User: The target is NTF2-related export protein 2-like, from Xenarthra: MDGNRDQISLLYIEEATLMWNGKPILGQKALNEFFTSLPASSFHVSAVDCQPVRHPEMNDQVQIRVLVVVCGTVKFEGKPQRNFHQTFILKQLPSSENTKWKIAHGCFRFQDWGQ

The starting binder is a nanobody, numbered sequentially along its chain: EVQLVESGGGLVQPGGSLRLSCTASGMIWFTYEIGWYRQAPGNQRELAATIEILGILEYADSVKGRFTISRDKNTVYLQMNSLKPEDTAVYYCHLVIIGPFLGRVDYWGQGTQVTVSS

Predicted starting complex, target first:
Amino acid sequence: MDGNRDQISLLYIEEATLMWNGKPILGQKALNEFFTSLPASSFHVSAVDCQPVRHPEMNDQVQIRVLVVVCGTVKFEGKPQRNFHQTFILKQLPSSENTKWKIAHGCFRFQDWGQ
Amino acid sequence: EVQLVESGGGLVQPGGSLRLSCTASGMIWFTYEIGWYRQAPGNQRELAATIEILGILEYADSVKGRFTISRDKNTVYLQMNSLKPEDTAVYYCHLVIIGPFLGRVDYWGQGTQVTVSS
Repeated sequence: MDGNRDQISLLYIEEATLMWNGKPILGQKALNEFFTSLPASSFHVSAVDCQPVRHPEMNDQVQIRVLVVVCGTVKFEGKPQRNFHQTFILKQLPSSENTKWKIAHGCFRFQDWGQ
Repeated sequence: EVQLVESGGGLVQPGGSLRLSCTASGMIWFTYEIGWYRQAPGNQRELAATIEILGILEYADSVKGRFTISRDKNTVYLQMNSLKPEDTAVYYCHLVIIGPFLGRVDYWGQGTQVTVSS
């Protein structure tokens, strides 16, 4: 079984959004199609940060989200190496599910500081 | 590619202790979960202990108070105290990452045998 394809579609909430270099991609289906269309790539991670985020005035049954920031370099097949920056927000799901966290929002951007 | 190398299993008498370790090597993106599952003969593989996002710890009810999971960088440990015959199983290291295209990827170790017998 090809777990990457099925796992990608399971990690997004239905109404998930991604900004890819300024282009909005809305919903699970569009996200899955978009990532499937990308050429083969090789990534190197320079840093990862992760912190909880709470909404103002939340009640005692707190909905916690997690902000993740990743940066590094990427090489897509047939293209030069680029710096990238990626953020995403994880939303906690009901405890009865195997996947407790799913991606609600994301932003990916090439960042070429000294180029 | 990620590789998981487990160690620390063995034969121990009831009431004894063992410490399992698992070292992950390779390009590890964002770690969603790392920990241990176990499988006794004739049974399904089940959670023993895991470290989730934000360092949240999860334990199976059957091991709470006896097992302690901890992590140092890319090595996860399972301290198993007060071992019982029903803890006899193959213990598998499990790593889940979220890759750069926000996909989930699971990695499993080869397993290490723990046998608790008088």

Advisor: All structures and outcomes here are predictions, and real binding may differ.

User: Would you expect the binder changes I to L at position 53 and R to E at 104 to destabilise the complex?

Advisor: Yes, it is likely much less stable. I53 in CDR2 rests on target V66 and W101, and R104 in CDR3 on target L11. The variant has no reliable pose to explain the loss, so the starting design remains the parent.

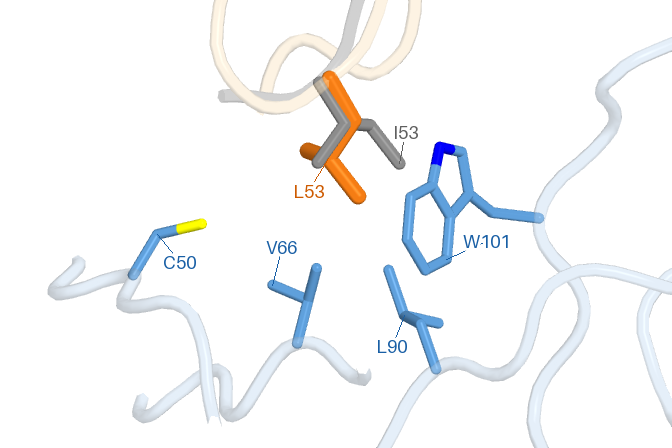
I to L at 53 near target V66 and W101, with the old side chain gray, the new orange and the target blue. Throughout, dashed lines are the polar contacts of just the one model drawn; the description keeps to bonds found in a majority of the models.

User: Would I to L at 98, L to G at 102 and G to L at 103 be a gain or a loss?

Advisor: A predicted gain, making this the parent. Within CDR3, L98 keeps target F88 and L90 and adds L11. G102 trades packing on target Y12, F88 and I103 for a backbone hydrogen bond with L11, while L103 reaches target L10. Glycine may let the backbones approach, though the changes share the credit.

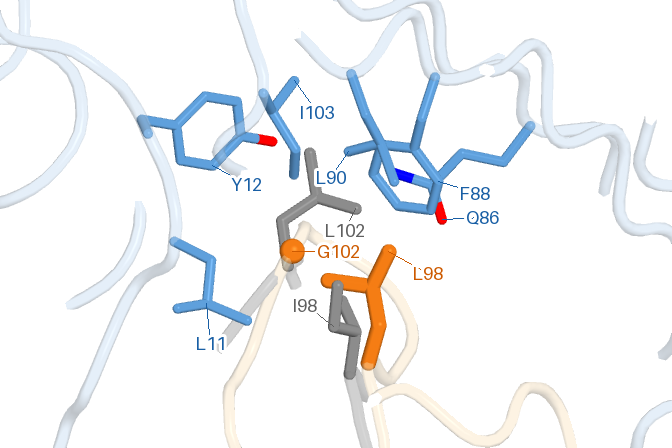
L to G at 102 and I to L at 98, near target L11, Y12 and F88.

User: Is the effect of F to L at 101 and G to I at 102 positive, negative or null?

Advisor: Negative for predicted affinity. F101 in CDR3 occupies a hydrophobic pocket including target W20, F35 and F43. The new pose is uncertain, but branched isoleucine might obstruct the neighbouring backbone bond to target L11.

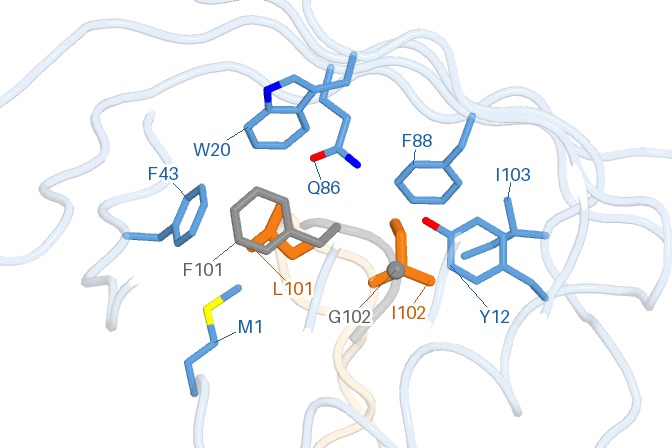
F to L at 101 and G to I at 102, near target Y12, W20 and F43.

User: Is it correct that Y to A at 32 with I to K at 56 outperforms the parent?

Advisor: No, it is predicted to underperform badly, with no dependable pose. Y32 in CDR1 lies against target L11, T99 and W101, while I56 in CDR2 only grazes W101. Lost packing or the added charge could be responsible.

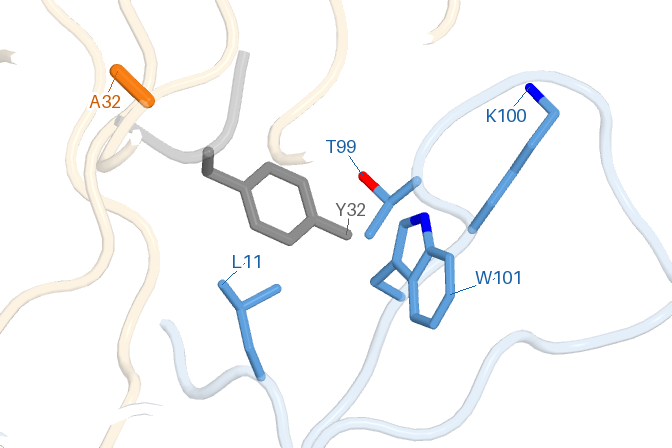
Y to A at 32, overlaid on the parent's pose near target L11, T99 and W101.

User: Rate P to N at 100 with R to A at 104: helps, hurts or neutral?

Advisor: It hurts predicted binding greatly. P100 sits against target F43, and R104 contacts target S9, L11 and T99. No trustworthy pose emerges, but losing proline may loosen CDR3, and alanine offers little to pack.

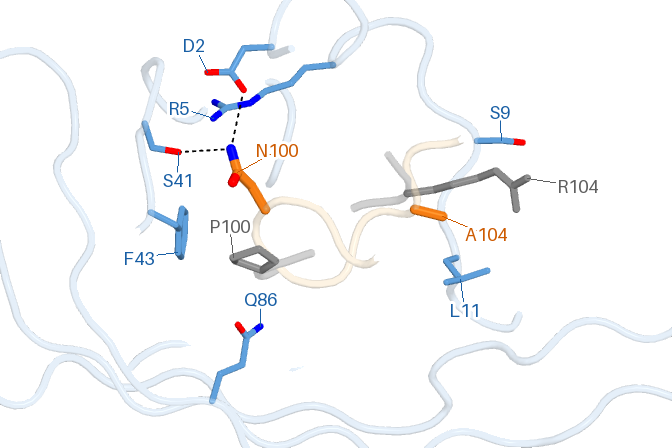
R to A at 104 and P to N at 100, near target S9, L11 and F43.

User: Weaker or stronger: the binder with Y to L at 32 and F to L at 101?

Advisor: Stronger in the prediction, so it becomes the parent. L101 keeps target W20, F35, F43 and F108 and the backbone bonds to Y12 and Q86, but loses L38 and F76. L32 only brushes target L90 and W101, while binder E52 gains a hydrogen bond to W101. The contacts don't readily explain the gain, but leucine's fit at 101 casts suspicion on isoleucine at 102 earlier.

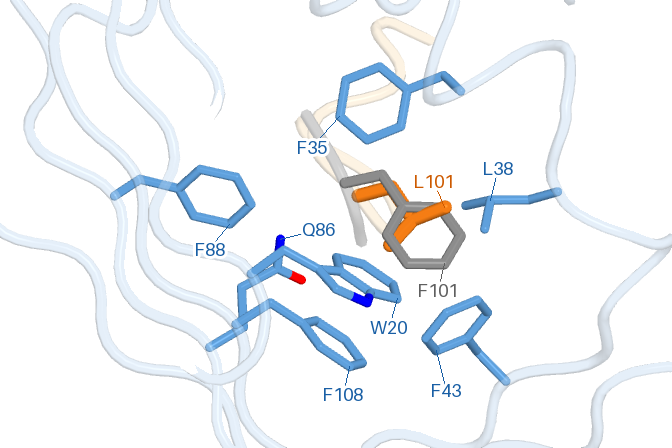
F to L at 101, near target W20, F35, F43 and F108.

User: Would L to F at 98 and L to H at 103 destabilise the complex?

Advisor: Yes, likely by a lot. F98 adds target L11, L90 and I103 to its F88 contact, but H103 loses leucine's packing on target Q7 and I8, and binder L101 leaves target F108. The extra ring contacts apparently fail to compensate.

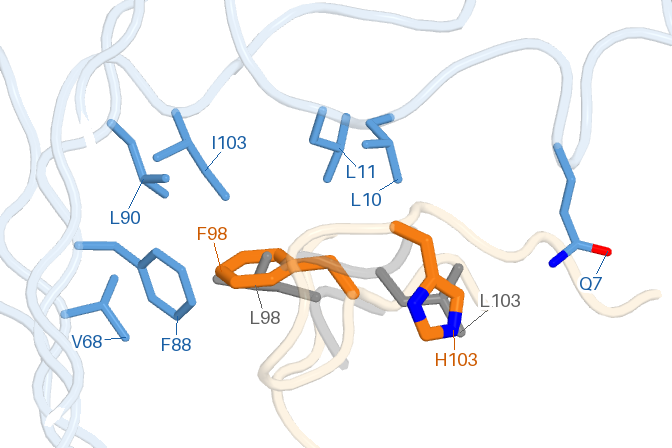
L to F at 98 and L to H at 103, near target Q7, L11 and F88.

User: Gain or loss: L to F at 32 and L to N at 101?

Advisor: A large predicted loss, with no clear pose. L32 has little target contact to lose, though phenylalanine adds bulk. Asparagine plausibly suits L101's aromatic pocket poorly, since burying an amide without hydrogen-bond partners is costly.

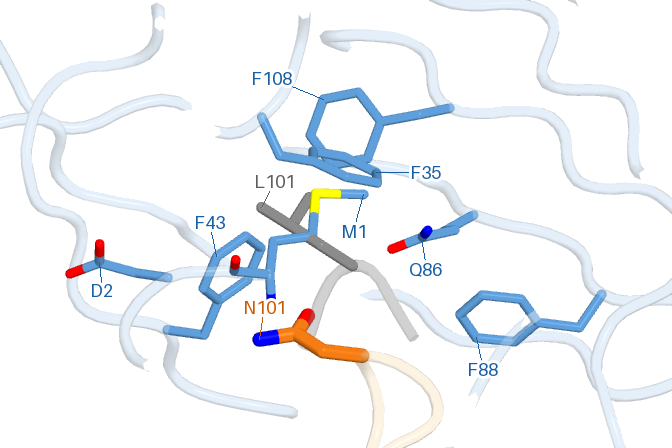
L to N at 101, near target F35, F43 and F108.

User: What is the effect of L to T at 32 and L to G at 103?

Advisor: Negative for predicted affinity. T32 makes no lasting target contact, and G103 gives up packing on target Q7 and I8. Binder E52 swaps its bond to target W101 for a salt bridge with K100, which seemingly cannot offset the smaller hydrophobic surface.

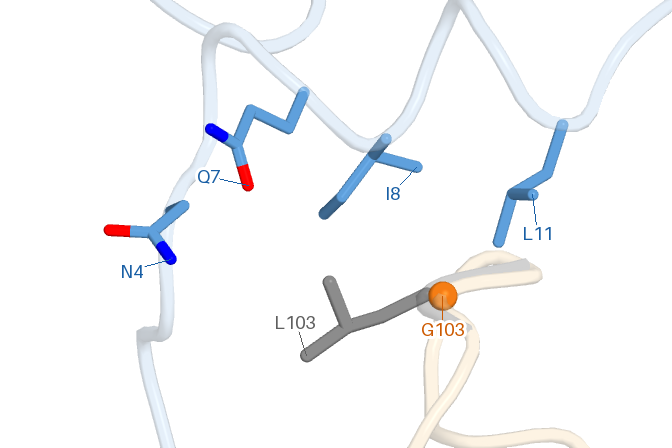
L to G at 103, near target Q7, I8 and L11.

User: Does L to F at 32 with L to P at 54 outperform the parent?

Advisor: No, it is predicted to fall far short. F32 gains target L11 and W101, but P54 in CDR2 leaves target P52 and V66 for W101. The pose shifts, and binder W29 and F30 lose target F43 and V48 respectively. Either the ring or the rigid proline could be displacing the loops.

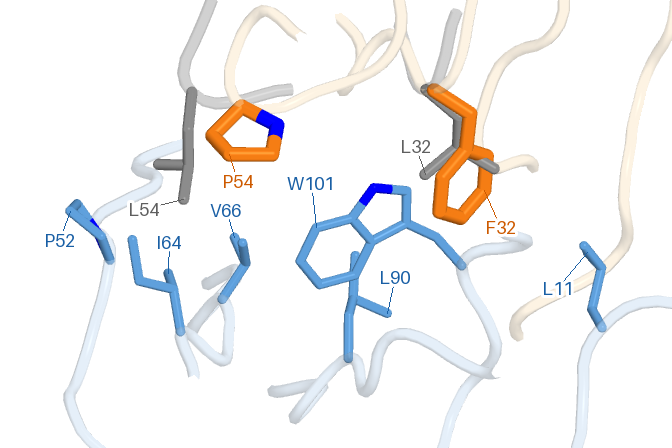
L to P at 54 and L to F at 32, near target L11, P52, V66 and W101.

User: How would you rate L to Y at 101 with G to Q at 102?

Advisor: It hurts predicted binding badly and leaves the pose unresolved. Tyrosine would bring a hydroxyl into the hydrophobic pocket, and glutamine might crowd the spot where G102 skims target L11, Y12 and F88.

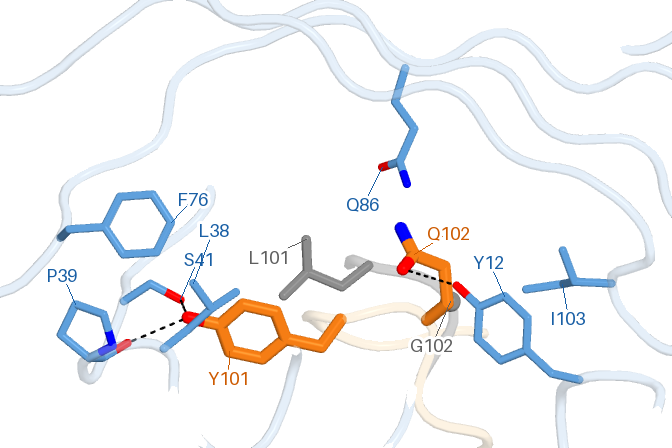
L to Y at 101 and G to Q at 102, near target Y12, L38 and F76.

User: Weaker or stronger with L to H at 98, G to Y at 99 and G to K at 102?

Advisor: Much weaker, as modelled, without a settled pose. In the parent, L98 leans on target F88 and both glycines pass close to it. Larger or more polar residues may not fit this hydrophobic surface.

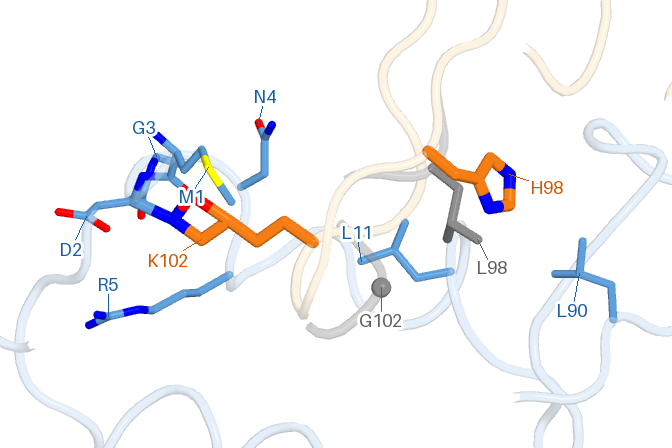
G to K at 102 and L to H at 98, with target M1, L11 and L90.

User: Would F to E at 30 and G to K at 102 destabilise the complex?

Advisor: Yes, probably severely. F30 in CDR1 covers target V48, C50 and V68 on the sheet. The pose is unreliable, but both changes would put charge against nonpolar surface.

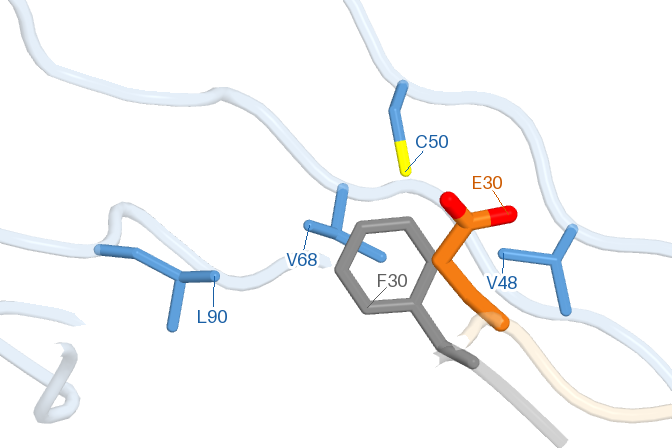
F to E at 30, near target V48, C50 and V68.

User: Would L to R at 98 and L to D at 103 be a gain or a loss?

Advisor: A large predicted loss, with no convincing pose. These leucines pack on target F88 and on Q7 and I8 respectively, where charged replacements would probably pay for shedding water.

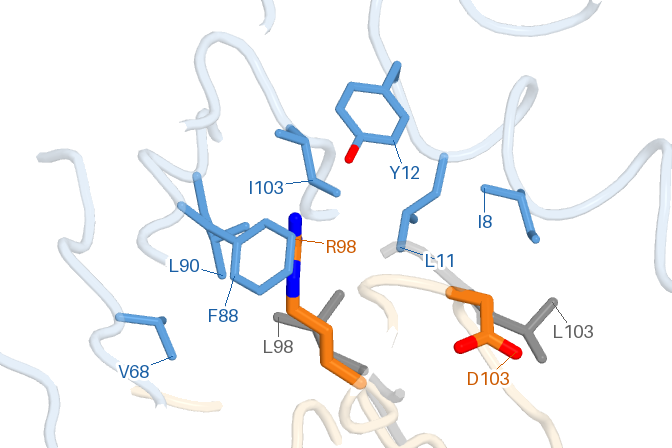
L to D at 103 and L to R at 98, overlaid on the parent's pose near target I8 and F88.

User: On this parent, what is the effect of I to L at 53 and R to E at 104?

Advisor: Positive for predicted affinity, giving a new parent. L53 retains target V66 and W101, and neighbouring L54 gains W101. E104 keeps target L11 and adds packing and hydrogen bonds with S9, including backbone pairing. The same pair fares badly in the starting design, so its value apparently depends on the intervening CDR1 and CDR3 changes.

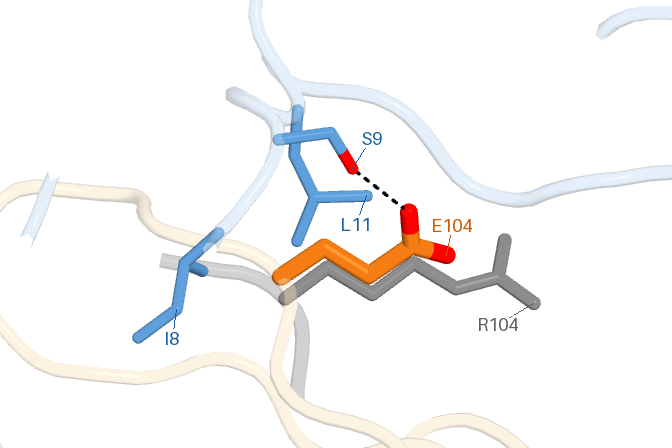
R to E at 104, near target I8, S9 and L11.

User: Does L to F at 98 with L to G at 103 outperform the parent?

Advisor: No, predicted binding is far poorer and the pose uncertain. L98 now nestles among target L11, V68, F88 and I103, perhaps too snugly for a ring, and glycine would forfeit L103's packing on target I8 and L10.

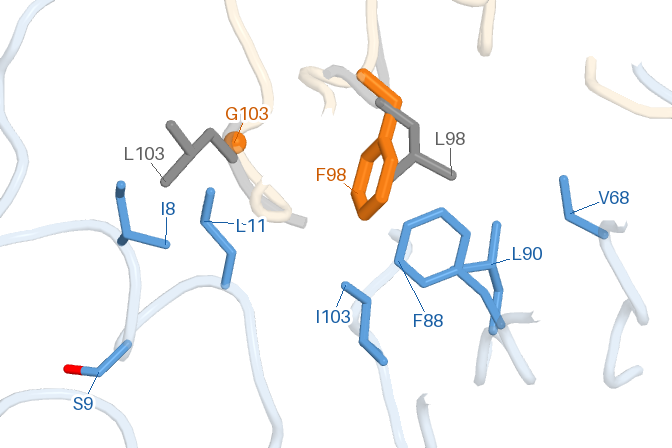
L to F at 98 and L to G at 103, near target I8, L11 and F88.

User: Does E to Q at 52 with I to A at 97 help or hurt?

Advisor: It helps predicted binding, and both changes are kept. In CDR2, E52 hydrogen-bonds to target N98 and T99, whereas Q52 bonds to T99, including its backbone, and packs on W101. An amide can donate hydrogen bonds as well as accept them, which may suit this loop. Position 97 in CDR3 only grazes target L11 either way, but its contribution cannot be separated.

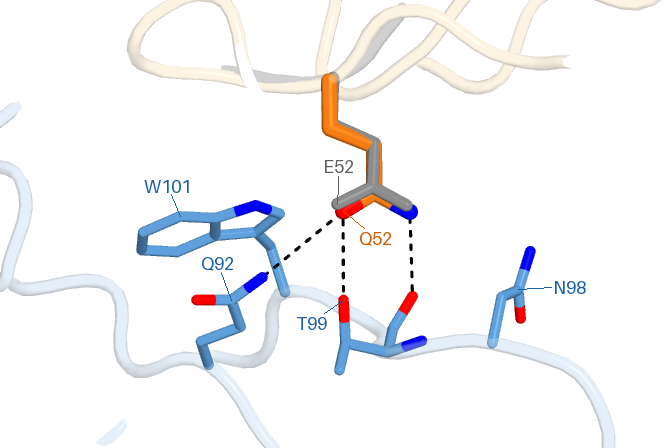
E to Q at 52, near target N98, T99 and W101.

User: Which design is best overall?

Advisor: This last one, predicted to bind far better than the start: EVQLVESGGGLVQPGGSLRLSCTASGMIWFTLEIGWYRQAPGNQRELAATIQLLGILEYADSVKGRFTISRDKNTVYLQMNSLKPEDTAVYYCHLVALGPLGLEVDYWGQGTQVTVSS

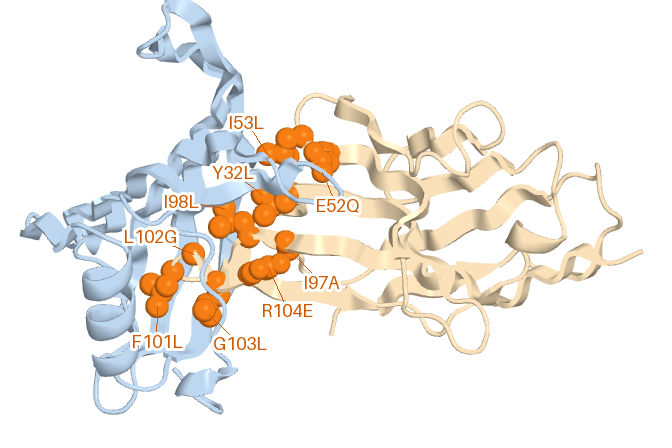
The final complex, with the target pale blue, the binder pale orange and changed side chains as orange spheres.

User: What does this target want from a binder?

Advisor: The predictions favor broad hydrophobic coverage. Binder W29 and F30 lay aromatic rings across the target sheet around V45, V48 and V68, while leucines at 53 and 54 cover target V66 and W101. In CDR3, they favor leucine at 98 against target F88, proline at 100 against F43, leucine or phenylalanine at 101 in the W20 pocket, and leucine at 103 beside I8. Leucine also suits 32, near target L11.

Polar contacts are favored along the target's loops: binder G102 and E104 pair with the backbone of L11 and S9, Q52 and E58 bond to T99, and E33 forms a salt bridge with K100.

The predictions argue against charge at 30, 98 or 103, polar groups at 101, refilling 102, phenylalanine at 32 or 98, and proline at 54. These changes all come in combinations, so individual blame remains an inference, and a pair that fails in one parent can succeed in another.